The target is PET54 from Saccharomyces cerevisiae.

Target sequence: MKASSKAIKLVLDHLKSTGRVLGSVESGNSATISEKTASVNKQQQLQEKKPSVLQYRSYNPYLVKEDFLSILPENLYKKRGQFTNELDFQLMKVRDPKYFQFKDQYYLFFNDYNSLTEYIKLTKHSRINKIRVKMTPLAQPLPTLLTKLQRYSKNLYNAFRSSEQYFEGLNEKVDVSGEFTTNQLRSILDSVEEIENKSVLVWNIPTKLRSHDILNYFWFYNIRSSFKIYWDDEMKRNLRFISFENSHDAYRFKRNYHGLLAKELLTLSEKGDAADYSLEMDDSKILIEHLSE

Starting minibinder sequence: SDEVRYLLERARFLLFYAQWLIHFAEYLADQGDYETAIELFNEALEILEKALDLLDQARKKAEELGDPSLAEKIRDLMKEAREKLEEAEELIQRAEQMLKEK

In silico complex, binder last:
């Protein structure tokens, strides 16, 4: 890793820090939501609690909780997890509710607003990967946040169950029940985490392989469901959701198959068939994203 | 309307795929695997060019249907995607240059 590799990384990090371009096709970017939500929220504030949530915008999809803990002052971070526990938060990678794709932002969920403000104060001048952090309290009121997260949670839960549930549920209304509480928020986050730990997104499994073929070929992995979320016949690209009965098999699947050429998978699955001249093999790699990573 | 929605949904999907390719290529370049990174950046460019073509078709259709507000929103998306494509081309050139200097 010489100076030239570092220069590439700096340019890529700049693109990441400015590049809401690729994620802005769908409504629901925080900037757009914030403007319209702020207008509505002024009239609803009497009925709602302010959520203790920080938003961090980043193109880097590989940030983990430790990245956000390590920017706290060393004496607080290293002083027995006691201070870490007092400033503890739950990290969520924000994803599109339809394709489950990263939306270039993270939410940090704190137990109370005092903890949130203390975290901002302590990290005000810190950097993650040489980029100055800008932690912004989420402006959305709790009911709006809960509705958004419940939409995501419902779609993810339906995908975990079956393709039929996922596709039927895409346009259904989501009702957040009863009171708008931080306990509901925690319940949603815990449910999402449980499913994400057992799920992967897979690009470019050959479209010829149906769900039956996937289950038969990968019988060693205790696959719960597998289906194509979307496919583009012209570009010969697809996105598949695969869920497992346990998180170990999800991690093991990614470890064993991430980066494999798609044509190599077909070779492994077929035996001596003279068959299918309509198969023109794409040189695409099978690319796997574990939802909790 | 339905045609415009279909074109926008395809473009949205391809933009997500290109973004994923760029993120992975950036990771590989950071690890020193410039050859694979360049391959993935080039695929991302191909995908971005197709997404722009779909957006342009959607923009033209929105104008034909008399929805200039939608056409303008699509133009804004195209501008953002085009800027990203140009930046990715610069990254490819720099990565190729760094590979040659090894």
């Amino acid at each position: 890793m010489k100076a030239s590799s570092k220069a590439i990384k700096l340019v890529l990090d700049h693109l990441k820090s400015t590049g809401r371009v690729l994620g802005s096709v769908e409504s629901g970017n925080s900037a757009t939501i914030s403007e319209k939500t702020a207008s509505v929220n002024k009239q609803q504030q009497l009925q709602e609690k302010k959520p203790s949530v920080l938003q961090y915008r980043s193109y880097n999809p590989y940030l983990v909780k430790e990245d956000f803990l390590s920017i706290l002052p060393e004496n607080l971070y290293k002083k027995r997890g006691q201070f870490t526990n007092e400033l503890d938060f739950q990290l969520m990678k924000v994803r599109d509710p339809k394709y489950f794709q990263f939306k270039d932002q993270y939410y940090l969920f704190f137990n109370d607003y005092n903890s949130l403000t203390e975290y901002i104060k302590l990290t005000k001048h810190s950097r993650i990967n040489k980029i100055r952090v800008k932690m912004t309290p989420l402006a959305q009121p709790l009911p709006t946040l809960l509705t958004k997260l419940q939409r995501y949670s419902k779609n993810l839960y339906n995908a975990f169950r079956s393709s039929e549930q996922y596709f039927e549920g895409l346009n259904e209304k989501v009702d957040v029940s009863g009171e708008f509480t931080t306990n509901q928020l925690r319940s949603i986050l815990d449910s999402v985490e449980e499913i994400e730990n057992k799920s992967v997104l897979v690009w470019n499994i050959p479209t010829k392989l149906r769900s039956h073929d996937i289950l038969n070929y990968f019988w060693f992995y205790n696959i719960r469901s597998s289906f194509k979320i979307y496919w583009d016949d012209e570009m010969k690209r697809n996105l598949r959701f695969i869920s497992f009965e346990n998180s170990h098999d999800a991690y093991r699947f990614k470890r064993n198959y991430h980066g494999l050429l798609a044509k190599e998978l077909l070779t492994l699955s077929e035996k001596g068939d003279a068959a299918d001249y309509s198969l023109e093999m794409d040189d695409s790699k099978i690319l796997i994203e574990h939802l909790s990573e | 309307s339905d045609e415009v929605r279909y074109l926008l949904e395809r473009a949205r999907f391809l933009l997500f795929y290109a973004q994923w390719l760029i993120h992975f290529a950036e990771y590989l370049a950071d690890q020193g695997d410039y050859e694979t990174a360049i391959e993935l950046f080039n695929e991302a460019l191909e995908i971005l060019e197709k997404a722009l073509d779909l957006l342009d078709q959607a923009r033209k259709k929105a104008e034909e249907l008399g929805d200039p507000s939608l056409a303008e929103k699509i133009r804004d998306l195209m501008k953002e995607a085009r800027e990203k494509l140009e930046e990715a081309e610069e990254l490819i050139q720099r990565a190729e240059q760094m590979l040659k200097e090894k």

All structures here are predicted, and every binding outcome is inferred from them rather than measured.

## Mutant 1: F16M, H23R, I47Y

In helix 1 of the starting binder, Phe16 rests against the target's Asp96, Tyr99 and Gln101, while His23 touches target Pro61 and hydrogen-bonds to the Tyr59 backbone. Ile47, in helix 2, grazes target Met235 and Arg237.

Together, the edits are predicted to be harmless, and the starting design remains the baseline. The binder sits differently: Met16 loses target Asp96, Arg23 forms a salt bridge with target Asp104, and Tyr47 hydrogen-bonds to target Arg237. Gains and losses may cancel.

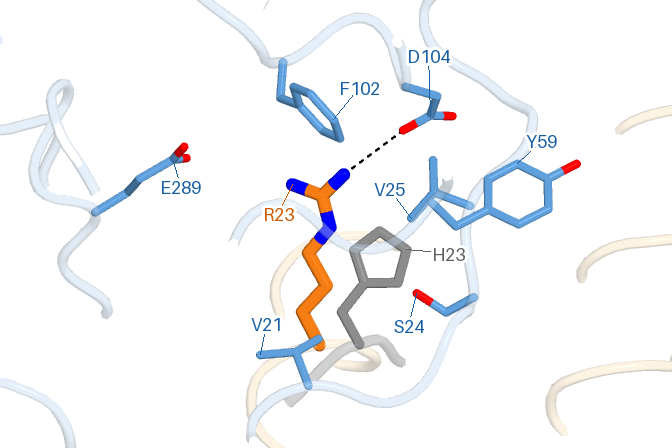
H23R near target Val21, Val25, Tyr59 and Asp104, with the old side chain gray, the new one orange and target residues blue. Only one of the repeated predictions is pictured each time, with dashes for its possible hydrogen bonds; the description keeps to bonds found in a majority of the models.

## Mutant 2: H23R, Y27Q, L28E

All three edits lie in the binder's helix 1. His23 contacts target Tyr59 and Pro61, Tyr27 leans on target Tyr62, and Leu28 has no consistent partner.

This mutant is a better predicted binder and becomes the baseline. In a shifted pose, Arg23 stays against target Pro61 and pairs with Asp104, while Gln27 adds a hydrogen bond to target Tyr62. Glu28 remains free. The new polar contacts may explain the gain, but no edit is isolated, and the same salt bridge came without improvement in mutant 1.

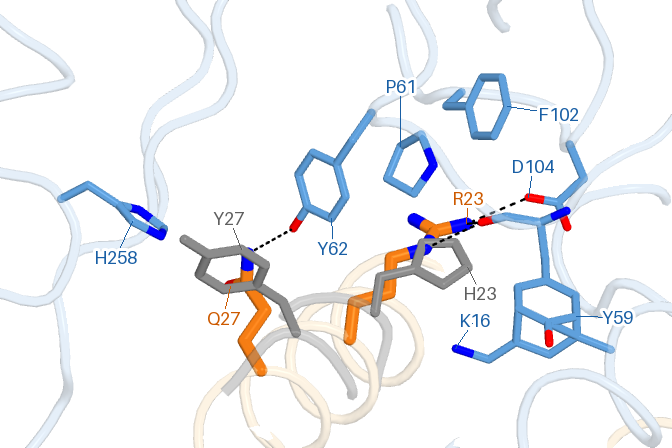
H23R and Y27Q with target Tyr59, Pro61, Tyr62 and Asp104.

## Mutant 3: Q27E, E28L, E90Q

Binder Gln27 hydrogen-bonds to target Tyr62. Neither the binder's Glu28 nor its Glu90, in helix 3, engages the target consistently.

The combination is predicted to be tolerated, and the baseline stands. The binder shifts, bringing Glu27 onto target Val11 and Leu28 just within reach of target Lys2. New contacts near the target's N-terminus may offset the packing lost at target Tyr99 and Trp203.

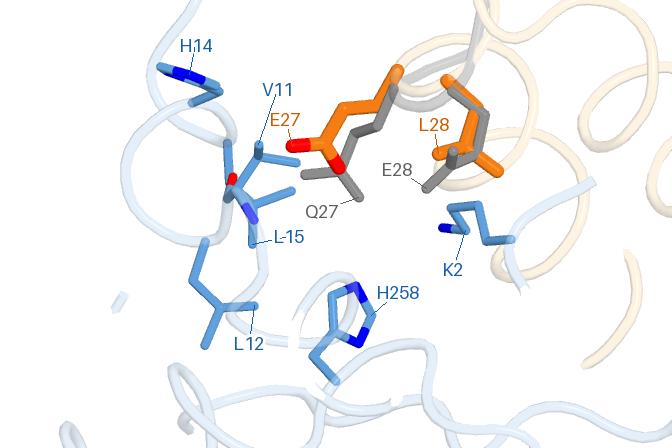
Q27E and E28L with target Lys2, Val11 and His258, the old binder overlaid on the new pose.

## Mutant 4: F13A, Q27N, E46A

Binder Phe13, in helix 1, nestles among target Trp203, Tyr230, Asp232, Arg237, Asn238 and Leu239. Gln27 bonds to target Tyr62, and Glu46, in helix 2, lies against target Met235.

These edits are expected neither to help nor to hurt, and are not kept. Ala13 reaches only target Tyr99 and Tyr230, while Asn27 and Ala46 disengage. Removing so large a ring would usually be costly, but the pose shifts, and new packing of binder Leu8 against target Ala3 and Ile8 may compensate.

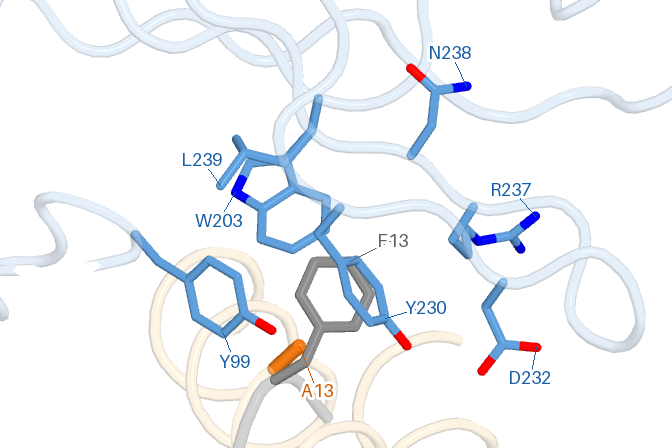
F13A with target Tyr99, Trp203, Tyr230 and Leu239.

## Mutant 5: Q27E, E87F

The edits put a charge at binder position 27, which contacts target Tyr62, and a ring in place of Glu87, an unengaged residue in binder helix 3.

Predicted binding is about the same, so the baseline is unchanged. Glu27 retains the hydrogen bond, and Phe87 meets target Ala7, Leu10 and Val11. That nonpolar patch suits a phenyl ring, but the binder shifts and its Phe13 leaves target Trp203, Asp232 and Asn238, perhaps cancelling any benefit.

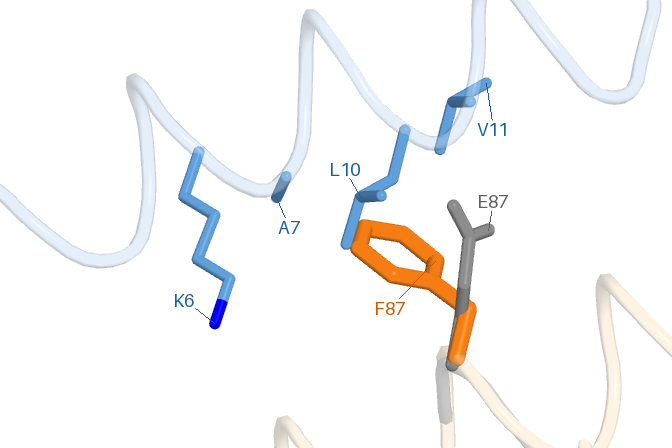
E87F with target Ala7, Leu10 and Val11, the old binder overlaid on the new pose.

## Mutant 6: Y6R, E87F

The binder's Tyr6, in helix 1, and Glu87, in helix 3, both lack a regular partner on the target.

The pair is predicted to stabilize the complex, and both edits enter the baseline. Phe87 settles against target Val11, His14 and Leu15, while Arg6 makes no lasting contact. Extra hydrophobic burial, this time without a shift in pose, is the likely reason, although an indirect contribution from Y6R cannot be excluded.

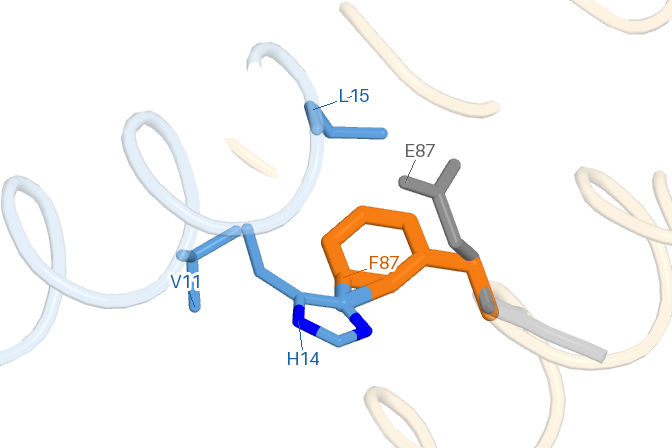
E87F with target Val11, His14 and Leu15.

## Mutant 7: M98K

Met98, near the end of binder helix 3, has no stable contact with the target.

The edit is predicted to be harmless but is not carried forward. Lys98 is equally unengaged, which probably explains the result. The pose does shift, with binder Phe24 picking up target Gly259 and Lys285, to no net effect.

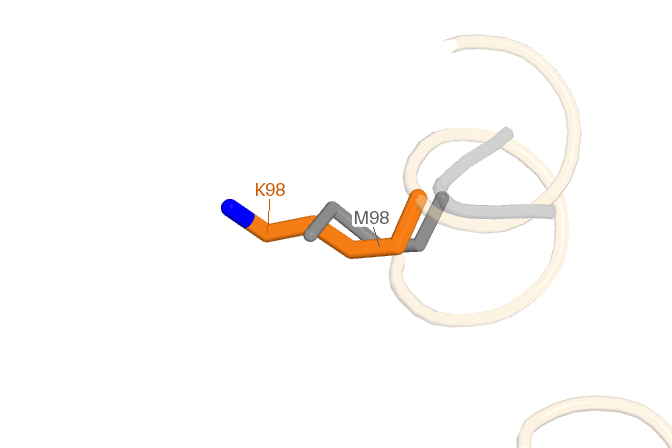
M98K, with no target residue near enough to draw.

## Mutant 8: E9Y

Glu9, in binder helix 1, forms a salt bridge with target Lys98, hydrogen-bonds to target Tyr99 and rests against target Tyr230.

This edit is predicted to be severely damaging, and the baseline keeps Glu9. The mutant cannot be placed on the target with confidence, so its contacts are unknown. Tyrosine removes the charge that complements Lys98, and its bulky ring may fit poorly beside the two target tyrosines. Glu9 therefore looks like an anchor.

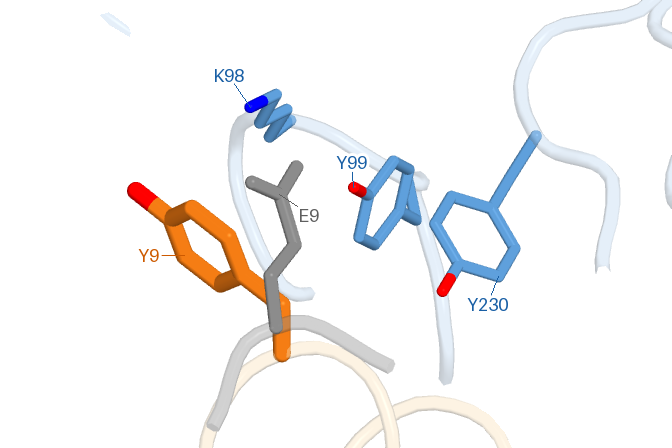
E9Y with target Lys98, Tyr99 and Tyr230.

## Mutant 9: Q27E, E28L, M98K

In the current baseline, binder Gln27 only brushes target Tyr62 and His258. The binder's Glu28 and Met98 have no regular partners.

The mutant is an equivalent predicted binder and is set aside. Glu27 hydrogen-bonds to target Tyr62, while Leu28 and Lys98 stay free. A hydrogen bond at the rim of an interface competes with water, which may be why this one adds so little.

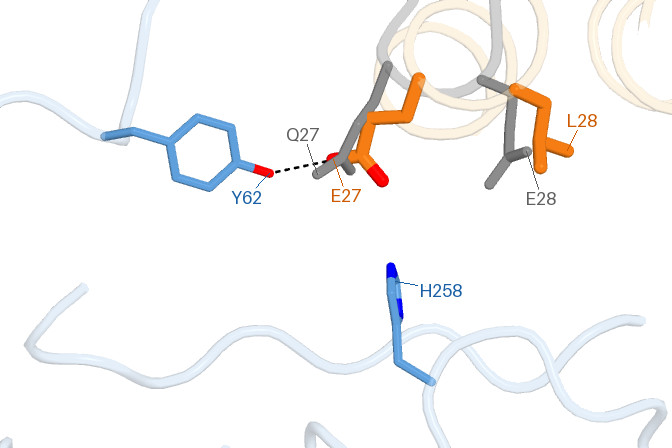
Q27E and E28L with target Tyr62 and His258.

## Mutant 10: F16Y

Binder Phe16 lies against target Asp96, Tyr99 and Gln101. The edit adds a hydroxyl to its ring.

The change is predicted to be advantageous, and Tyr16 joins the baseline. It contacts target Gln101 and Phe102 and hydrogen-bonds to both the Phe102 backbone and target Glu289. Tyrosine probably suits the site because it keeps aromatic packing while satisfying nearby polar groups. The pose also shifts: binder Trp20 gains target Tyr62, binder Leu21 gains target Leu287, and binder Arg12 gives up its salt bridge to target Asp96.

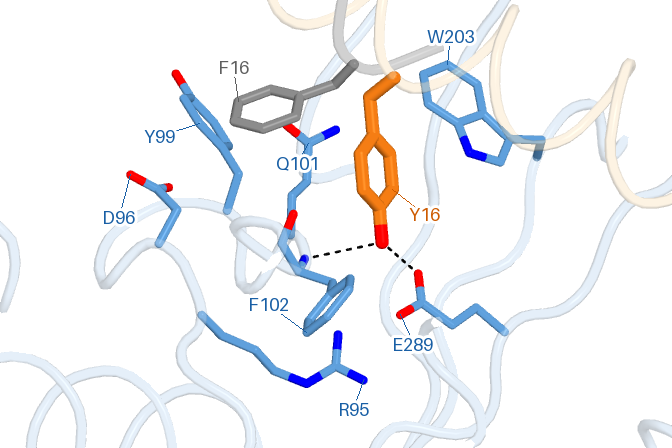
F16Y with target Asp96, Tyr99, Gln101, Phe102 and Glu289.

## Mutant 11: E28L, T36E

Binder Glu28 is unengaged, and Thr36, in helix 2, makes only glancing contact with target Lys285.

The edits are predicted to be tolerated, without improving on the baseline. Glu36 forms a salt bridge with target Lys285, and Leu28 finds no partner. Meanwhile binder Glu9 loses its bridge to target Lys98, so one charge pair may simply replace another.

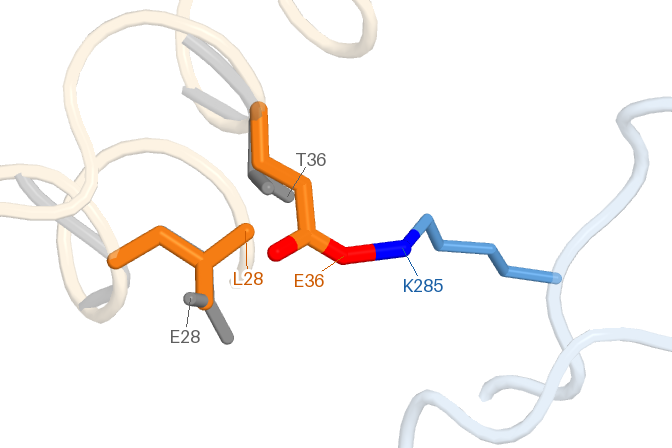
T36E and E28L with target Lys285, the old binder overlaid on the new pose.

## Mutant 12: R12H, K84R, M98K

The binder's Arg12, in helix 1, now has no persistent target contact, and neither do Lys84 and Met98 in helix 3.

The set is predicted to be neutral and is not adopted. His12 hydrogen-bonds to the backbone of target Val25 and Ser27, and binder Lys98 touches target Met1. Arg84 reaches target Leu22 and Tyr59 but also approaches the positive target Lys16. That repulsion, along with binder Glu9 losing target Tyr99, may offset the additions.

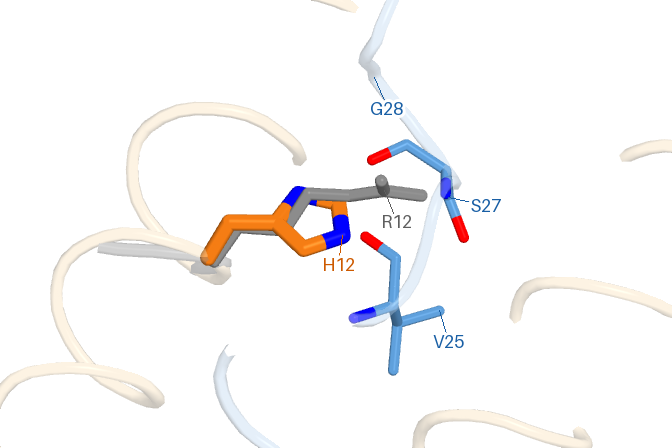
R12H with target Val25, Ser27 and Gly28, the old binder overlaid on the new pose.

## Mutant 13: Q27E, E39R

Binder Gln27 skims target Tyr62 and His258, while Glu39, in helix 2, has no consistent partner.

Predicted binding holds level, and the baseline stays. Glu27 again hydrogen-bonds to target Tyr62, and Arg39 remains free. As in mutant 9, this bond seems to be worth little.

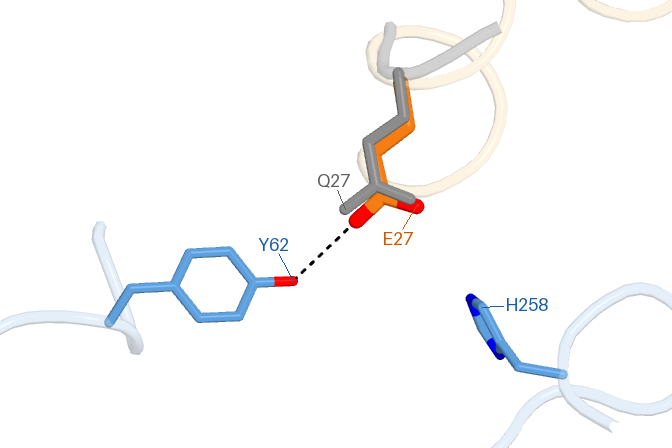
Q27E with target Tyr62 and His258.

## Mutant 14: E28L, E39R

These edits replace two binder glutamates, Glu28 and Glu39, neither of which reliably touches the target.

The pair is predicted to be harmless and is not retained. Leu28 and Arg39 form no lasting contacts either, suggesting that charge at these positions matters little to the interface.

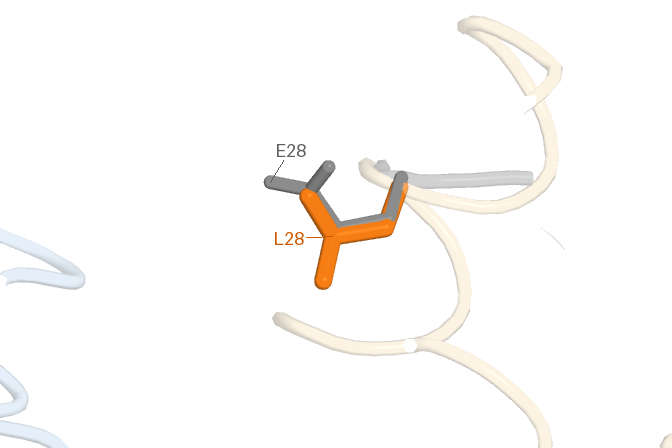
E28L, with no target residue near enough to draw.

## The resulting design

The best design is mutant 10, which carries Y6R, F16Y, H23R, Y27Q, L28E and E87F. It is a far better predicted binder than the starting design, and its interface is modelled with moderate confidence.

Final sequence: SDEVRRLLERARFLLYYAQWLIRFAEQEADQGDYETAIELFNEALEILEKALDLLDQARKKAEELGDPSLAEKIRDLMKEAREKLEFAEELIQRAEQMLKEK

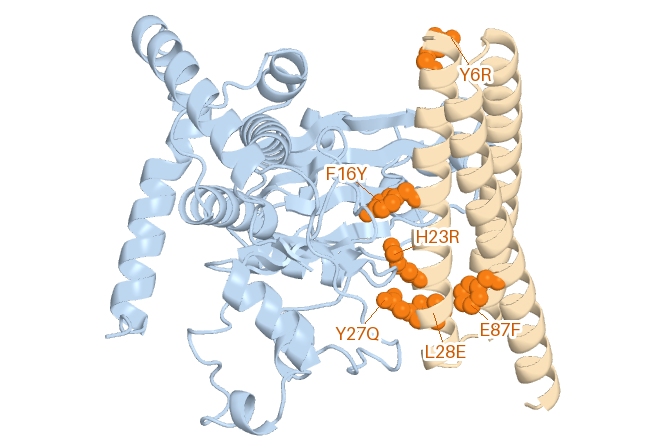
The whole final complex, with the target pale blue, the binder pale orange and side chains that differ from the start as orange spheres.

## What PET54 wants from a binder

The predictions favor an aromatic face on binder helix 1, flanked by charged residues. The clearest preferences are glutamate at position 9, facing target Lys98 and Tyr99, and tyrosine at 16, bonding to target Phe102 and Glu289. Binder Tyr17 and Trp20 likewise combine ring packing with hydrogen bonds, the former to target Asn204 and Arg237 and the latter to target Glu289. Nonpolar side chains at binder positions 13, 14, 21 and 24 cover target Trp203, Met235 and Leu287, though alanine at 13 is tolerated in one combination. Binder Arg10 and Lys50 complement the acidic patch at target Asp232 and Glu234, and binder Glu43 pairs with target Arg237.

Binder Arg23 and Phe87 are favored only in company with other edits. In the final model, Arg23 contacts target Tyr59 and Pro61 rather than Asp104, and Phe87 is no longer among the steady contacts, so their roles are less certain.

The main thing the predictions disfavor is trading the binder's Glu9 for a bulky neutral ring. They also show little return from the further edits tried at binder positions 27, 28, 39 and 98, or from new peripheral contacts that come at the expense of existing ones.